The site on the HTH-type transcriptional repressor YtrA posed a mixed chemical problem: its loops and strands placed acidic and basic side chains beside hydrophobic ones and exposed backbone. A nanobody had to fit this surface while compensating for the water it displaced from polar groups.

Target sequence: MQRDSLQFQVSPTSGIPIYRQIMDQVRALIAGGKAQPGDVLPSVRQMAADLGVNMMTVSKAYAKLEAEQVVERARGKGMVIAAALPSGSIGQRQDEIRPHLEPGVVRGRQLGLSDGQILDVVKELLRDTNHE

Starting nanobody: QVQLVESGGGSVQAGGSLRLSCAASGVTSSIFNMGWFRQAPGKQREFVAAIIWDSGSTYYADSVKGRFTITRDNAKNTMYLQMDSLKPEDTAVYYCNAYSGPIGPGRKDYWGQGTQVTVSS

Here is the predicted structure of the unmutated complex.
Amino acid sequence: MQRDSLQFQVSPTSGIPIYRQIMDQVRALIAGGKAQPGDVLPSVRQMAADLGVNMMTVSKAYAKLEAEQVVERARGKGMVIAAALPSGSIGQRQDEIRPHLEPGVVRGRQLGLSDGQILDVVKELLRDTNHE
Amino acid sequence: QVQLVESGGGSVQAGGSLRLSCAASGVTSSIFNMGWFRQAPGKQREFVAAIIWDSGSTYYADSVKGRFTITRDNAKNTMYLQMDSLKPEDTAVYYCNAYSGPIGPGRKDYWGQGTQVTVSS
């Protein structure tokens, strides 16, 4: 029998706010097929205890996910995965992030950065979100 | 430990209906939610529907909304999937599943053996 070993983690030193790390992990579970609509998130108290963080930080993450309709409150159960994230092809998912990246590329060119210098910033952002 | 047994699979023509059942036994008081997944040949297993066991709240994949209905009978520890307006693309092995709690390291994940649904045009 294979057990589900899903576990949330946070890095206080990564430079990324803890509530955003929580949100990103919930989104990653959905995108990776590890969490589906109807799956129940740990309570705010349980999540805060498990991560060793303030309950307000967890509550903020859950509230933002709820505002995005990624999760919803289910009577008697707390927060439940409500919506599948876009599950399209890699190209479709790349198209979704394009308008989020484009302003940074434009501004970087206005500041005189080369293509490689702009890419270095993106690489640093990616490394920062994966620090342990 | 929870055991899940599916039934009700079979062959139908497009536009037809089937009703799947999933009976749970064992330590069923630990069940938090139940659901259905399906896997077509050569494809990854995909989510179909879920129900929160106590509240009865239901969730559906977009591809089945309006055609499939998940229900439960808590007294019998049995979940049902009514599948209407079936299409050839619904052809798959359908798996019943159950979880023992919220997402996290303590959650146990139970699966049935699967039941074949075949929809011919």
């Amino acid at each position: 029998m294979q057990r589900d070993s899903l576990q949330f983690q946070v890095s206080p030193t990564s430079g990324i706010p803890i509530y955003r790390q929580i949100m990103d992990q919930v989104r990653a579970l959905i995108a990776g097929g590890k969490a589906q609509p109807g799956d129940v998130l740990p309570s705010v108290r349980q999540m805060a205890a498990d991560l060793g963080v303030n309950m307000m930080t967890v509550s903020k993450a859950y509230a933002k996910l709820e505002a995005e309709q990624v999760v919803e409150r289910a009577r008697g159960k707390g927060m439940v995965i409500a919506a599948a994230l876009p599950s399209g092809s890699i190209g479709q998912r790349q198209d979704e992030i394009r308008p989020h990246l484009e302003p940074g590329v434009v501004r970087g060119r206005q500041l005189g950065l080369s293509d490689g210098q702009i890419l270095d910033v993106v690489k640093e952002l990616l490394r920062d979100t994966n620090h342990e | 430990q929870v055991q899940l047994v599916e039934s009700g699979g079979g062959s139908v023509q497009a536009g037809g209906s089937l009703r799947l059942s999933c009976a749970a036994s064992g330590v069923t008081s630990s069940i938090f939610n139940m659901g259905w997944f399906r896997q077509a040949p050569g494809k990854q297993r995909e989510f179909v529907a879920a129900i929160i066991w106590d509240s009865g709240s239901t969730y559906y994949a977009d591809s089945v909304k309006g055609r499939f209905t998940i229900t439960r009978d808590n007294a019998k520890n049995t979940m049902y999937l009514q599948m209407d307006s079936l299409k050839p693309e619904d052809t798959a092995v359908y798996y019943c599943n159950a979880y023992s709690g919220p997402i996290g390291p303590g959650r146990k994940d139970y699966w049935g053996q699967g039941t074949q649904v075949t929809v011919s045009s």

All structures and binding changes described here were computed, not measured. Residues were numbered sequentially along each chain, not by an antibody scheme. Each mutant was made from and compared with the working design, the best so far.

## Mutant 1: position 33

Following the swap of asparagine 33 to threonine, the complex was predicted to be less stable. Asn33, in CDR1, had hydrogen-bonded to the backbone of target Gly38. The shorter threonine may not have reached it, though the mutant could not be placed reliably.

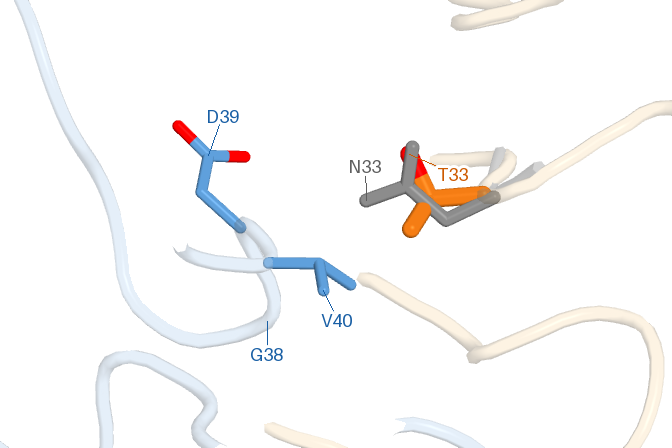
Asparagine 33 (gray) to threonine (orange), overlaid on the earlier pose, with target Gly38, Asp39 and Val40 (blue). Here and below, any dashes link polar atoms that lie close in one sampled model; a bond that most other predictions lack is treated as absent in the text.

## Mutant 2: positions 28, 32, 53, 102

With threonine 28 to isoleucine, phenylalanine 32 to tryptophan, tryptophan 53 to serine and proline 102 to glutamine, predicted binding ended up worse. Only Phe32 and Pro102 had made steady contacts, both with target Val40. Disturbing that hydrophobic cover was a possible cause, but the new pose was uncertain.

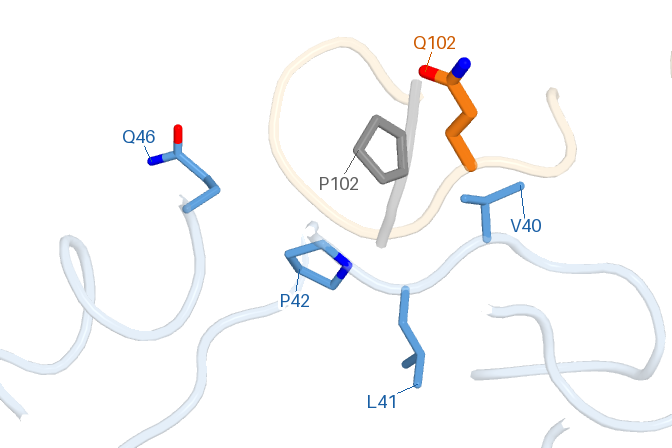
Proline 102 to glutamine, with target Val40, Pro42 and Gln46.

## Mutant 3: positions 52, 55, 59, 105

Together, isoleucine 52 to lysine, serine 55 to glycine, tyrosine 59 to lysine and proline 105 to aspartate appeared to disfavor modelled binding. In CDR2, Ile52 had rested against target Gly38 and Lys77, and Tyr59 against target Pro37, Gly38, Glu72 and Val80. Lysines probably replaced that packing poorly, although no dependable structure emerged.

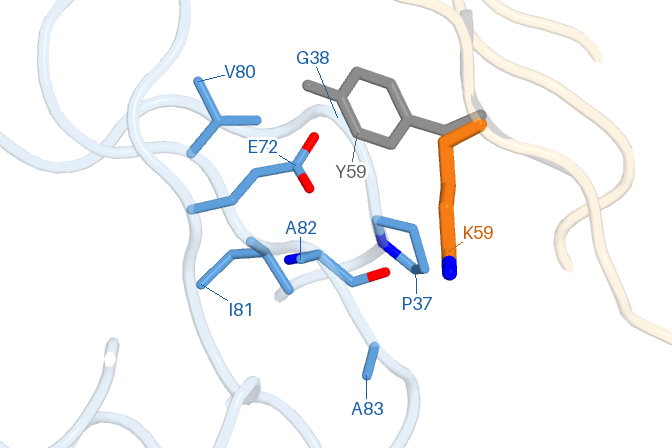
Tyrosine 59 to lysine, overlaid on the earlier pose, with target Pro37, Glu72 and Val80.

## Mutant 4: position 55

After serine 55 to aspartate, the computed complex was less stable. Ser55, in CDR2, had only grazed target Arg75, and the mutant's placement was unresolved, so the contacts did not explain the loss.

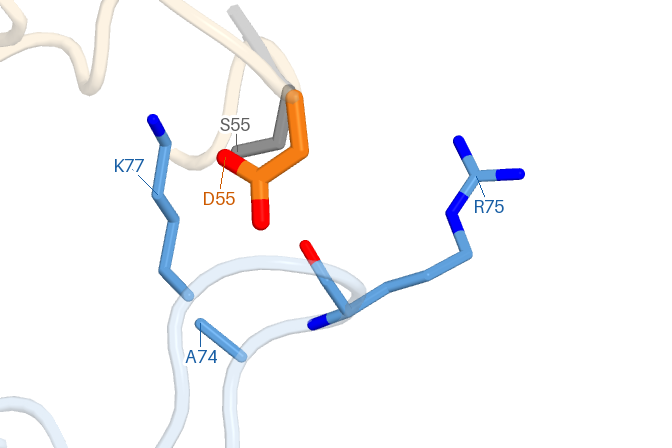
Serine 55 to aspartate, overlaid on the earlier pose, with target Ala74, Arg75 and Lys77.

## Mutant 5: position 32

As for phenylalanine 32 to asparagine, the nanobody was expected to bind worse. No reliable pose was found, but a small polar amide was presumably a poor substitute for the ring against target Val40.

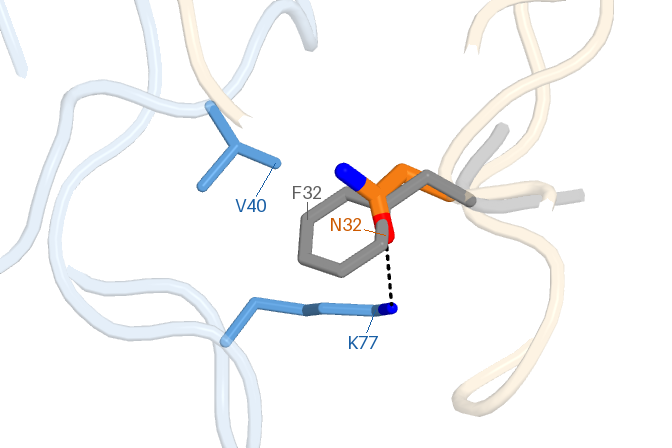
Phenylalanine 32 to asparagine, with target Val40 and Lys77.

## Mutant 6: position 99

On its own, tyrosine 99 to arginine appeared to favor predicted binding strongly. Tyr99, in CDR3, had lain against target Asp39. Arginine kept that contact and added a salt bridge, a charge pairing that likely explained the gain. This mutant became the working design.

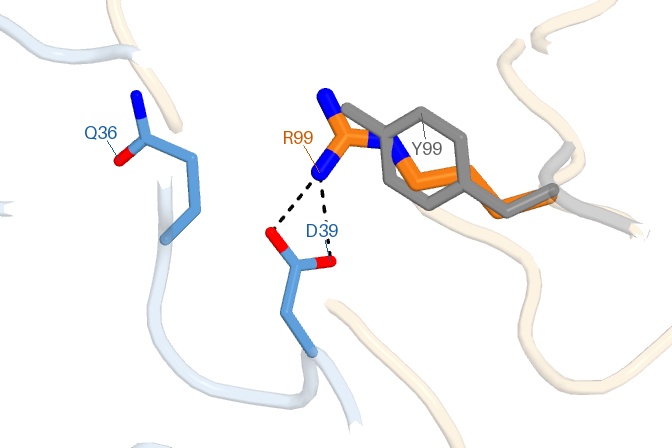
Tyrosine 99 to arginine, with target Gln36 and Asp39.

## Mutant 7: positions 50, 54, 59, 105

Following alanine 50 to valine, aspartate 54 to glycine, tyrosine 59 to threonine and proline 105 to leucine, the modelled complex was far less stable. The swaps removed Asp54's salt bridge to target Lys77 and the broad ring of Tyr59. Either could have mattered, but the pose was uncertain and neither was tested alone.

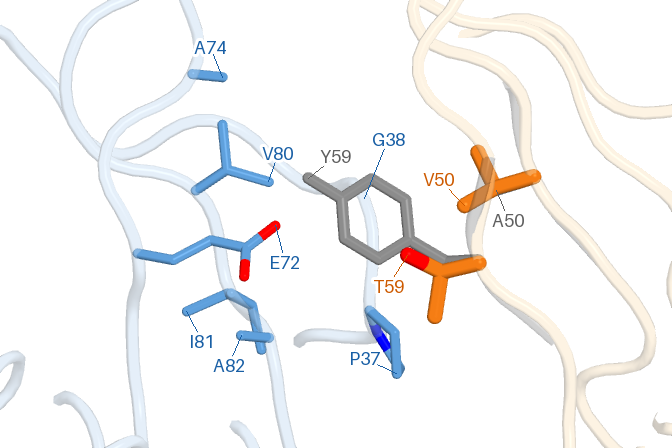
Tyrosine 59 to threonine and alanine 50 to valine, overlaid on the earlier pose, with target Pro37, Glu72 and Val80.

## Mutant 8: positions 54, 102, 104, 107

With aspartate 54 to glutamate, proline 102 to isoleucine, glycine 104 to proline and arginine 107 to histidine, predicted binding ended up much worse. Arg107 had formed a salt bridge with target Asp39, which a mostly neutral histidine would struggle to keep. Moving a proline may also have reshaped CDR3, but there was no trustworthy structure to check.

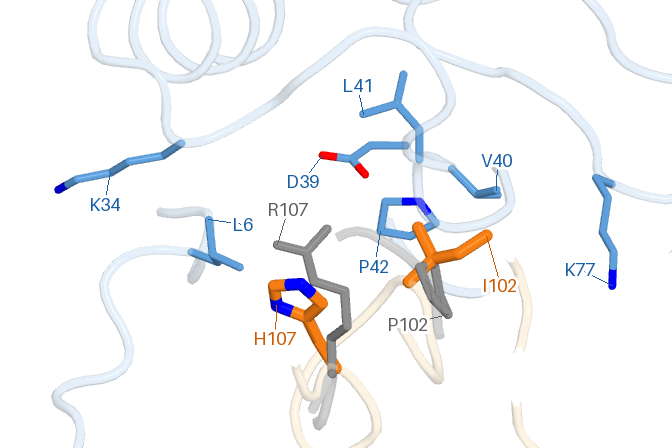
Arginine 107 to histidine and proline 102 to isoleucine, overlaid on the earlier pose, with target Asp39 and Val40.

## Mutant 9: positions 33, 52, 99, 108

In combination, asparagine 33 to arginine, isoleucine 52 to leucine, arginine 99 to tyrosine and lysine 108 to glycine appeared to disfavor computed binding. Position 99 lost its salt bridge to target Asp39. Arg33 formed one instead but gave up the backbone bond to target Gly38, suggesting that where the charge came from mattered.

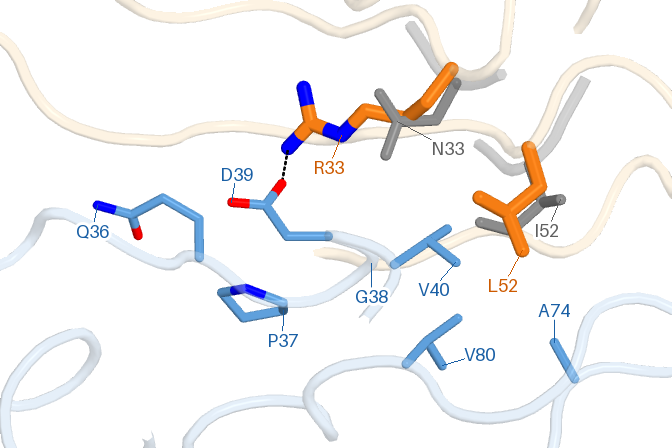
Asparagine 33 to arginine and isoleucine 52 to leucine, with target Gly38, Asp39 and Val80.

## Mutant 10: position 107

After arginine 107 to lysine, the complex was predicted to be far less stable. The mutant kept its charge yet could not be positioned with confidence. Pairing with target Asp39 probably depended on arginine's longer reach and flat guanidinium group, which can donate several hydrogen bonds.

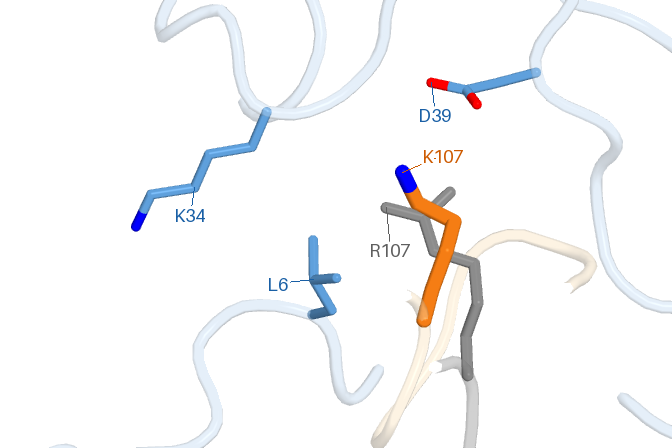
Arginine 107 to lysine, with target Leu6, Lys34 and Asp39.

## Mutant 11: positions 52, 55, 57, 100

With isoleucine 52 to valine, serine 55 to aspartate, serine 57 to lysine and serine 100 to threonine, the nanobody was expected to bind better. None of these serines had made steady contact. Now Asp55 met target Ala74 and Arg75, hydrogen-bonding to the latter's backbone, and Lys57 also reached target Ala74. Val52 touched more lightly than isoleucine, Thr100 stayed clear, and binder Asn33 settled against target Gly38.

Since Asp55 alone had lost ground in an earlier design, any benefit from it probably depended on its surroundings. All four swaps entered the working design.

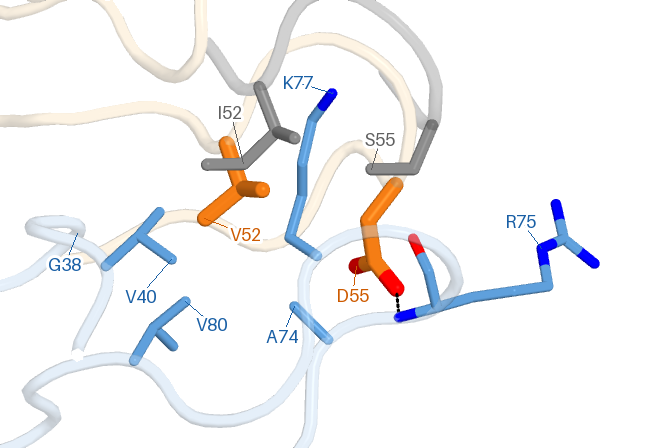
Isoleucine 52 to valine and serine 55 to aspartate, with target Gly38, Ala74 and Arg75.

## Mutant 12: positions 32, 33, 57, 99

Together, phenylalanine 32 to asparagine, asparagine 33 to alanine, lysine 57 to arginine and arginine 99 to tyrosine appeared to disfavor modelled binding heavily. Target Asp39 lost both Arg99's salt bridge and a hydrogen bond from Asn33. New bonds, including Asn32 to target Lys77 and Arg57 to target Glu72, evidently did not compensate.

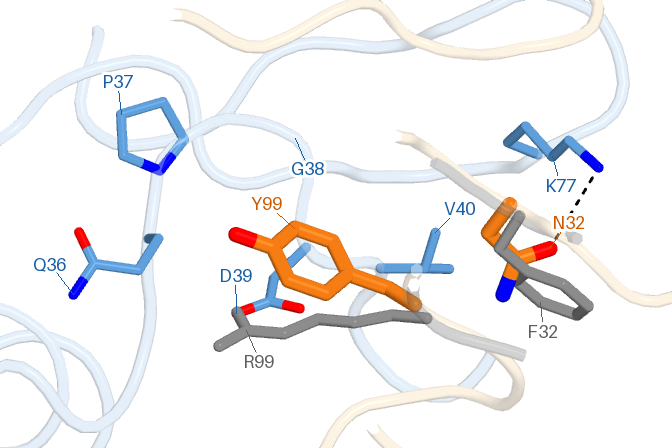
Arginine 99 to tyrosine and phenylalanine 32 to asparagine, with target Asp39, Val40 and Lys77.

## Mutant 13: position 32

Following phenylalanine 32 to isoleucine, the computed complex was less stable. Isoleucine only brushed target Val40, and binder Asp55 lost its backbone bond to target Arg75, although Lys57 gained a salt bridge to target Glu72. Hydrophobicity without the ring's reach seemed insufficient.

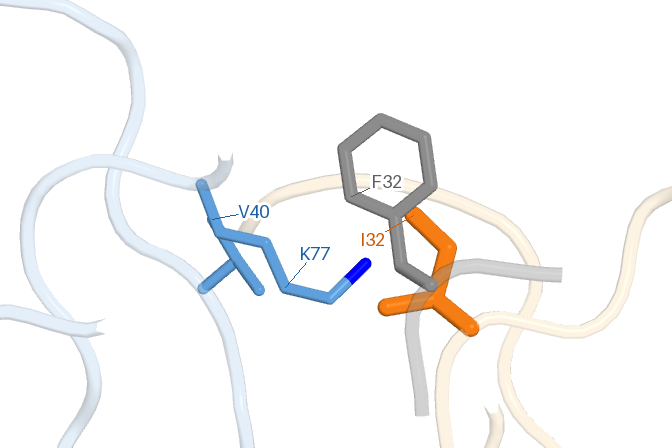
Phenylalanine 32 to isoleucine, with target Val40 and Lys77.

## Mutant 14: positions 32, 33, 57, 102

With phenylalanine 32 to tryptophan, asparagine 33 to serine, lysine 57 to serine and proline 102 to glutamine, predicted binding ended up worse. The nanobody shifted: Trp32 left target Val40, Ser33 lacked asparagine's hydrogen bonds, and Asp55 parted from target Ala74 and Arg75. Fresh hydrogen bonds from binder Gln102 and Arg99 apparently fell short of replacing these contacts.

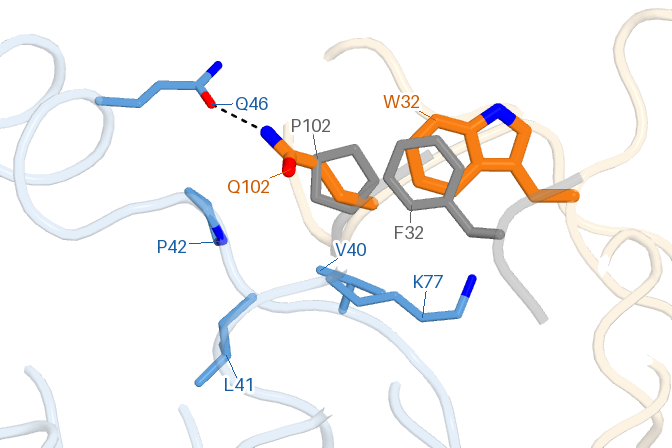
Proline 102 to glutamine and phenylalanine 32 to tryptophan, with target Val40, Pro42 and Gln46.

## Mutant 15: position 107

Taken alone, arginine 107 to tyrosine appeared to disfavor computed binding. Tyrosine leaned on target Leu6 instead of pairing with target Asp39, and this nonpolar contact was probably worth less than the salt bridge.

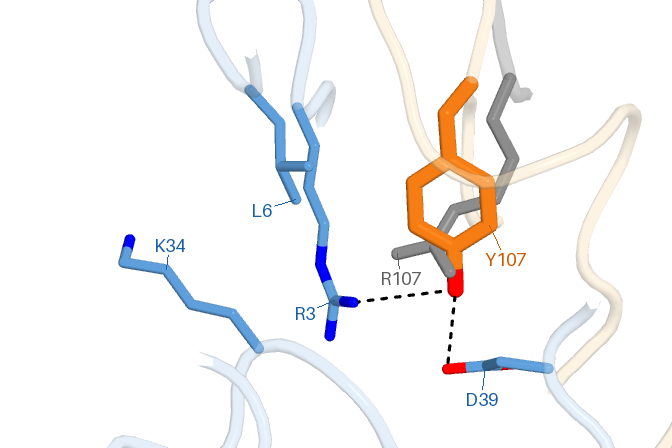
Arginine 107 to tyrosine, with target Leu6 and Asp39.

## Mutant 16: position 52

After valine 52 to asparagine, the modelled complex was less stable. Light contacts with target Ala74 and Val80 disappeared, as did Asn33's packing against target Gly38 and Asp55's backbone bond to target Arg75. Valine may have helped seat its neighbors in a way that the polar amide could not.

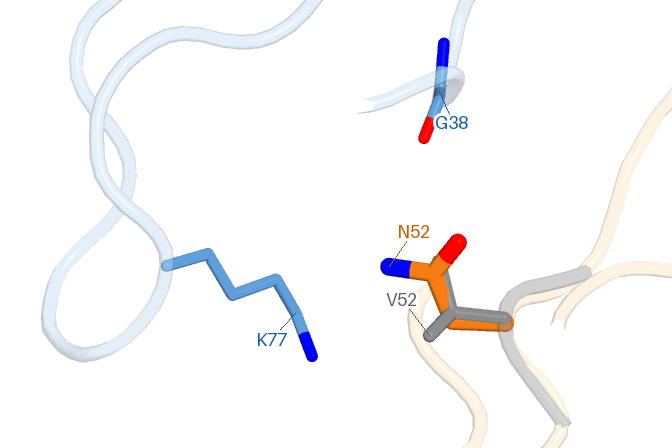
Valine 52 to asparagine, the old binder overlaid on the new pose, with target Gly38 and Lys77.

## Mutant 17: position 59

As for tyrosine 59 to phenylalanine, the nanobody was predicted to bind better. The ring kept its contacts with target Pro37, Gly38, Glu72, Val80 and Ala82. Target Glu72 lost its hydrogen bond to the hydroxyl but gained a salt bridge with binder Lys57, so removing the hydroxyl may have freed it for a charged partner. The swap joined the working design.

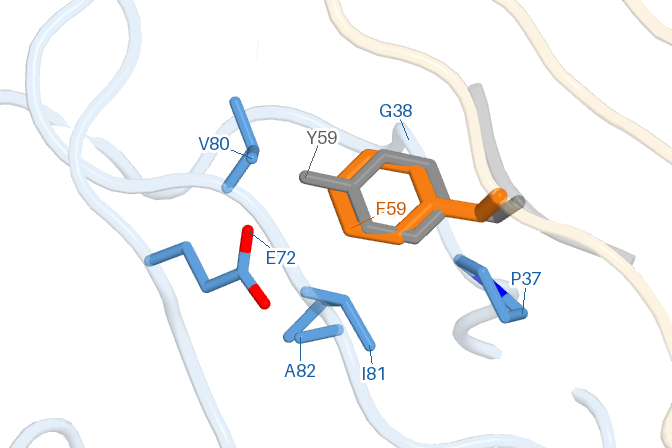
Tyrosine 59 to phenylalanine, with target Pro37, Glu72 and Val80.

## Mutant 18: position 103

By itself, isoleucine 103 to leucine appeared to disfavor modelled binding. This CDR3 residue kept its backbone hydrogen bond to target Val40 and its contacts with target Phe8, Asp39 and Ile81, but traded packing against target Val40 for Ala35. Isoleucine's branch near the backbone probably fitted better.

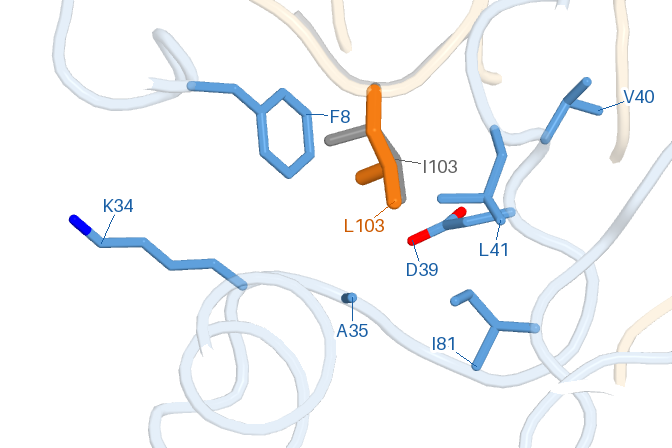
Isoleucine 103 to leucine, with target Phe8, Ala35, Val40 and Ile81.

## The resulting design

Mutant 17 was the best overall, carrying Val52, Asp55, Lys57, Phe59, Arg99 and Thr100. It was predicted to bind far better than the starting nanobody, with moderate confidence in its interface.

Final sequence: QVQLVESGGGSVQAGGSLRLSCAASGVTSSIFNMGWFRQAPGKQREFVAAIVWDDGKTFYADSVKGRFTITRDNAKNTMYLQMDSLKPEDTAVYYCNARTGPIGPGRKDYWGQGTQVTVSS

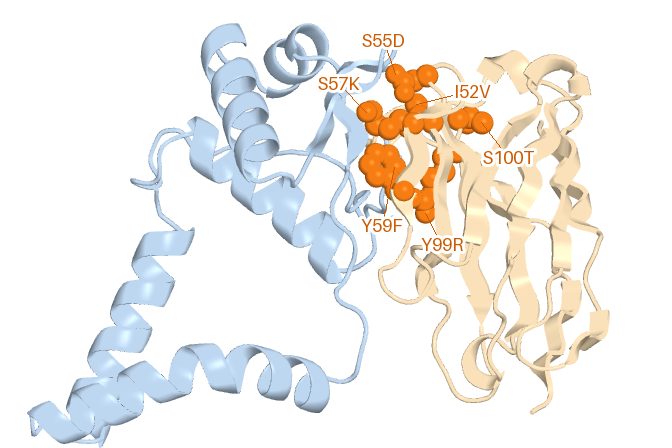
The final complex, with YtrA pale blue, the nanobody pale orange and the changed side chains as orange spheres.

## What YtrA wanted from a binder

The predictions favored surrounding target Asp39 with binder arginines at 99 and 107, plus Asn33, which also bonded to the backbone of target Gly38. They favored well-fitted nonpolar side chains nearby: Phe32, Pro102 and Ile103 around target Val40, and Phe59 across target Pro37 and Val80. In CDR2, the preferred arrangement combined a small hydrophobic Val52 with Asp54, Asp55 and Lys57, which met the target's Lys77, Arg75 backbone and Glu72 respectively, though their separate shares were unresolved.

The predictions argued against replacing either arginine, losing the rings at 32 or 59, changing Asn33 or making position 52 polar. Even conservative swaps, such as lysine at 107 or leucine at 103, lowered predicted binding, suggesting that shape mattered alongside charge and hydrophobicity.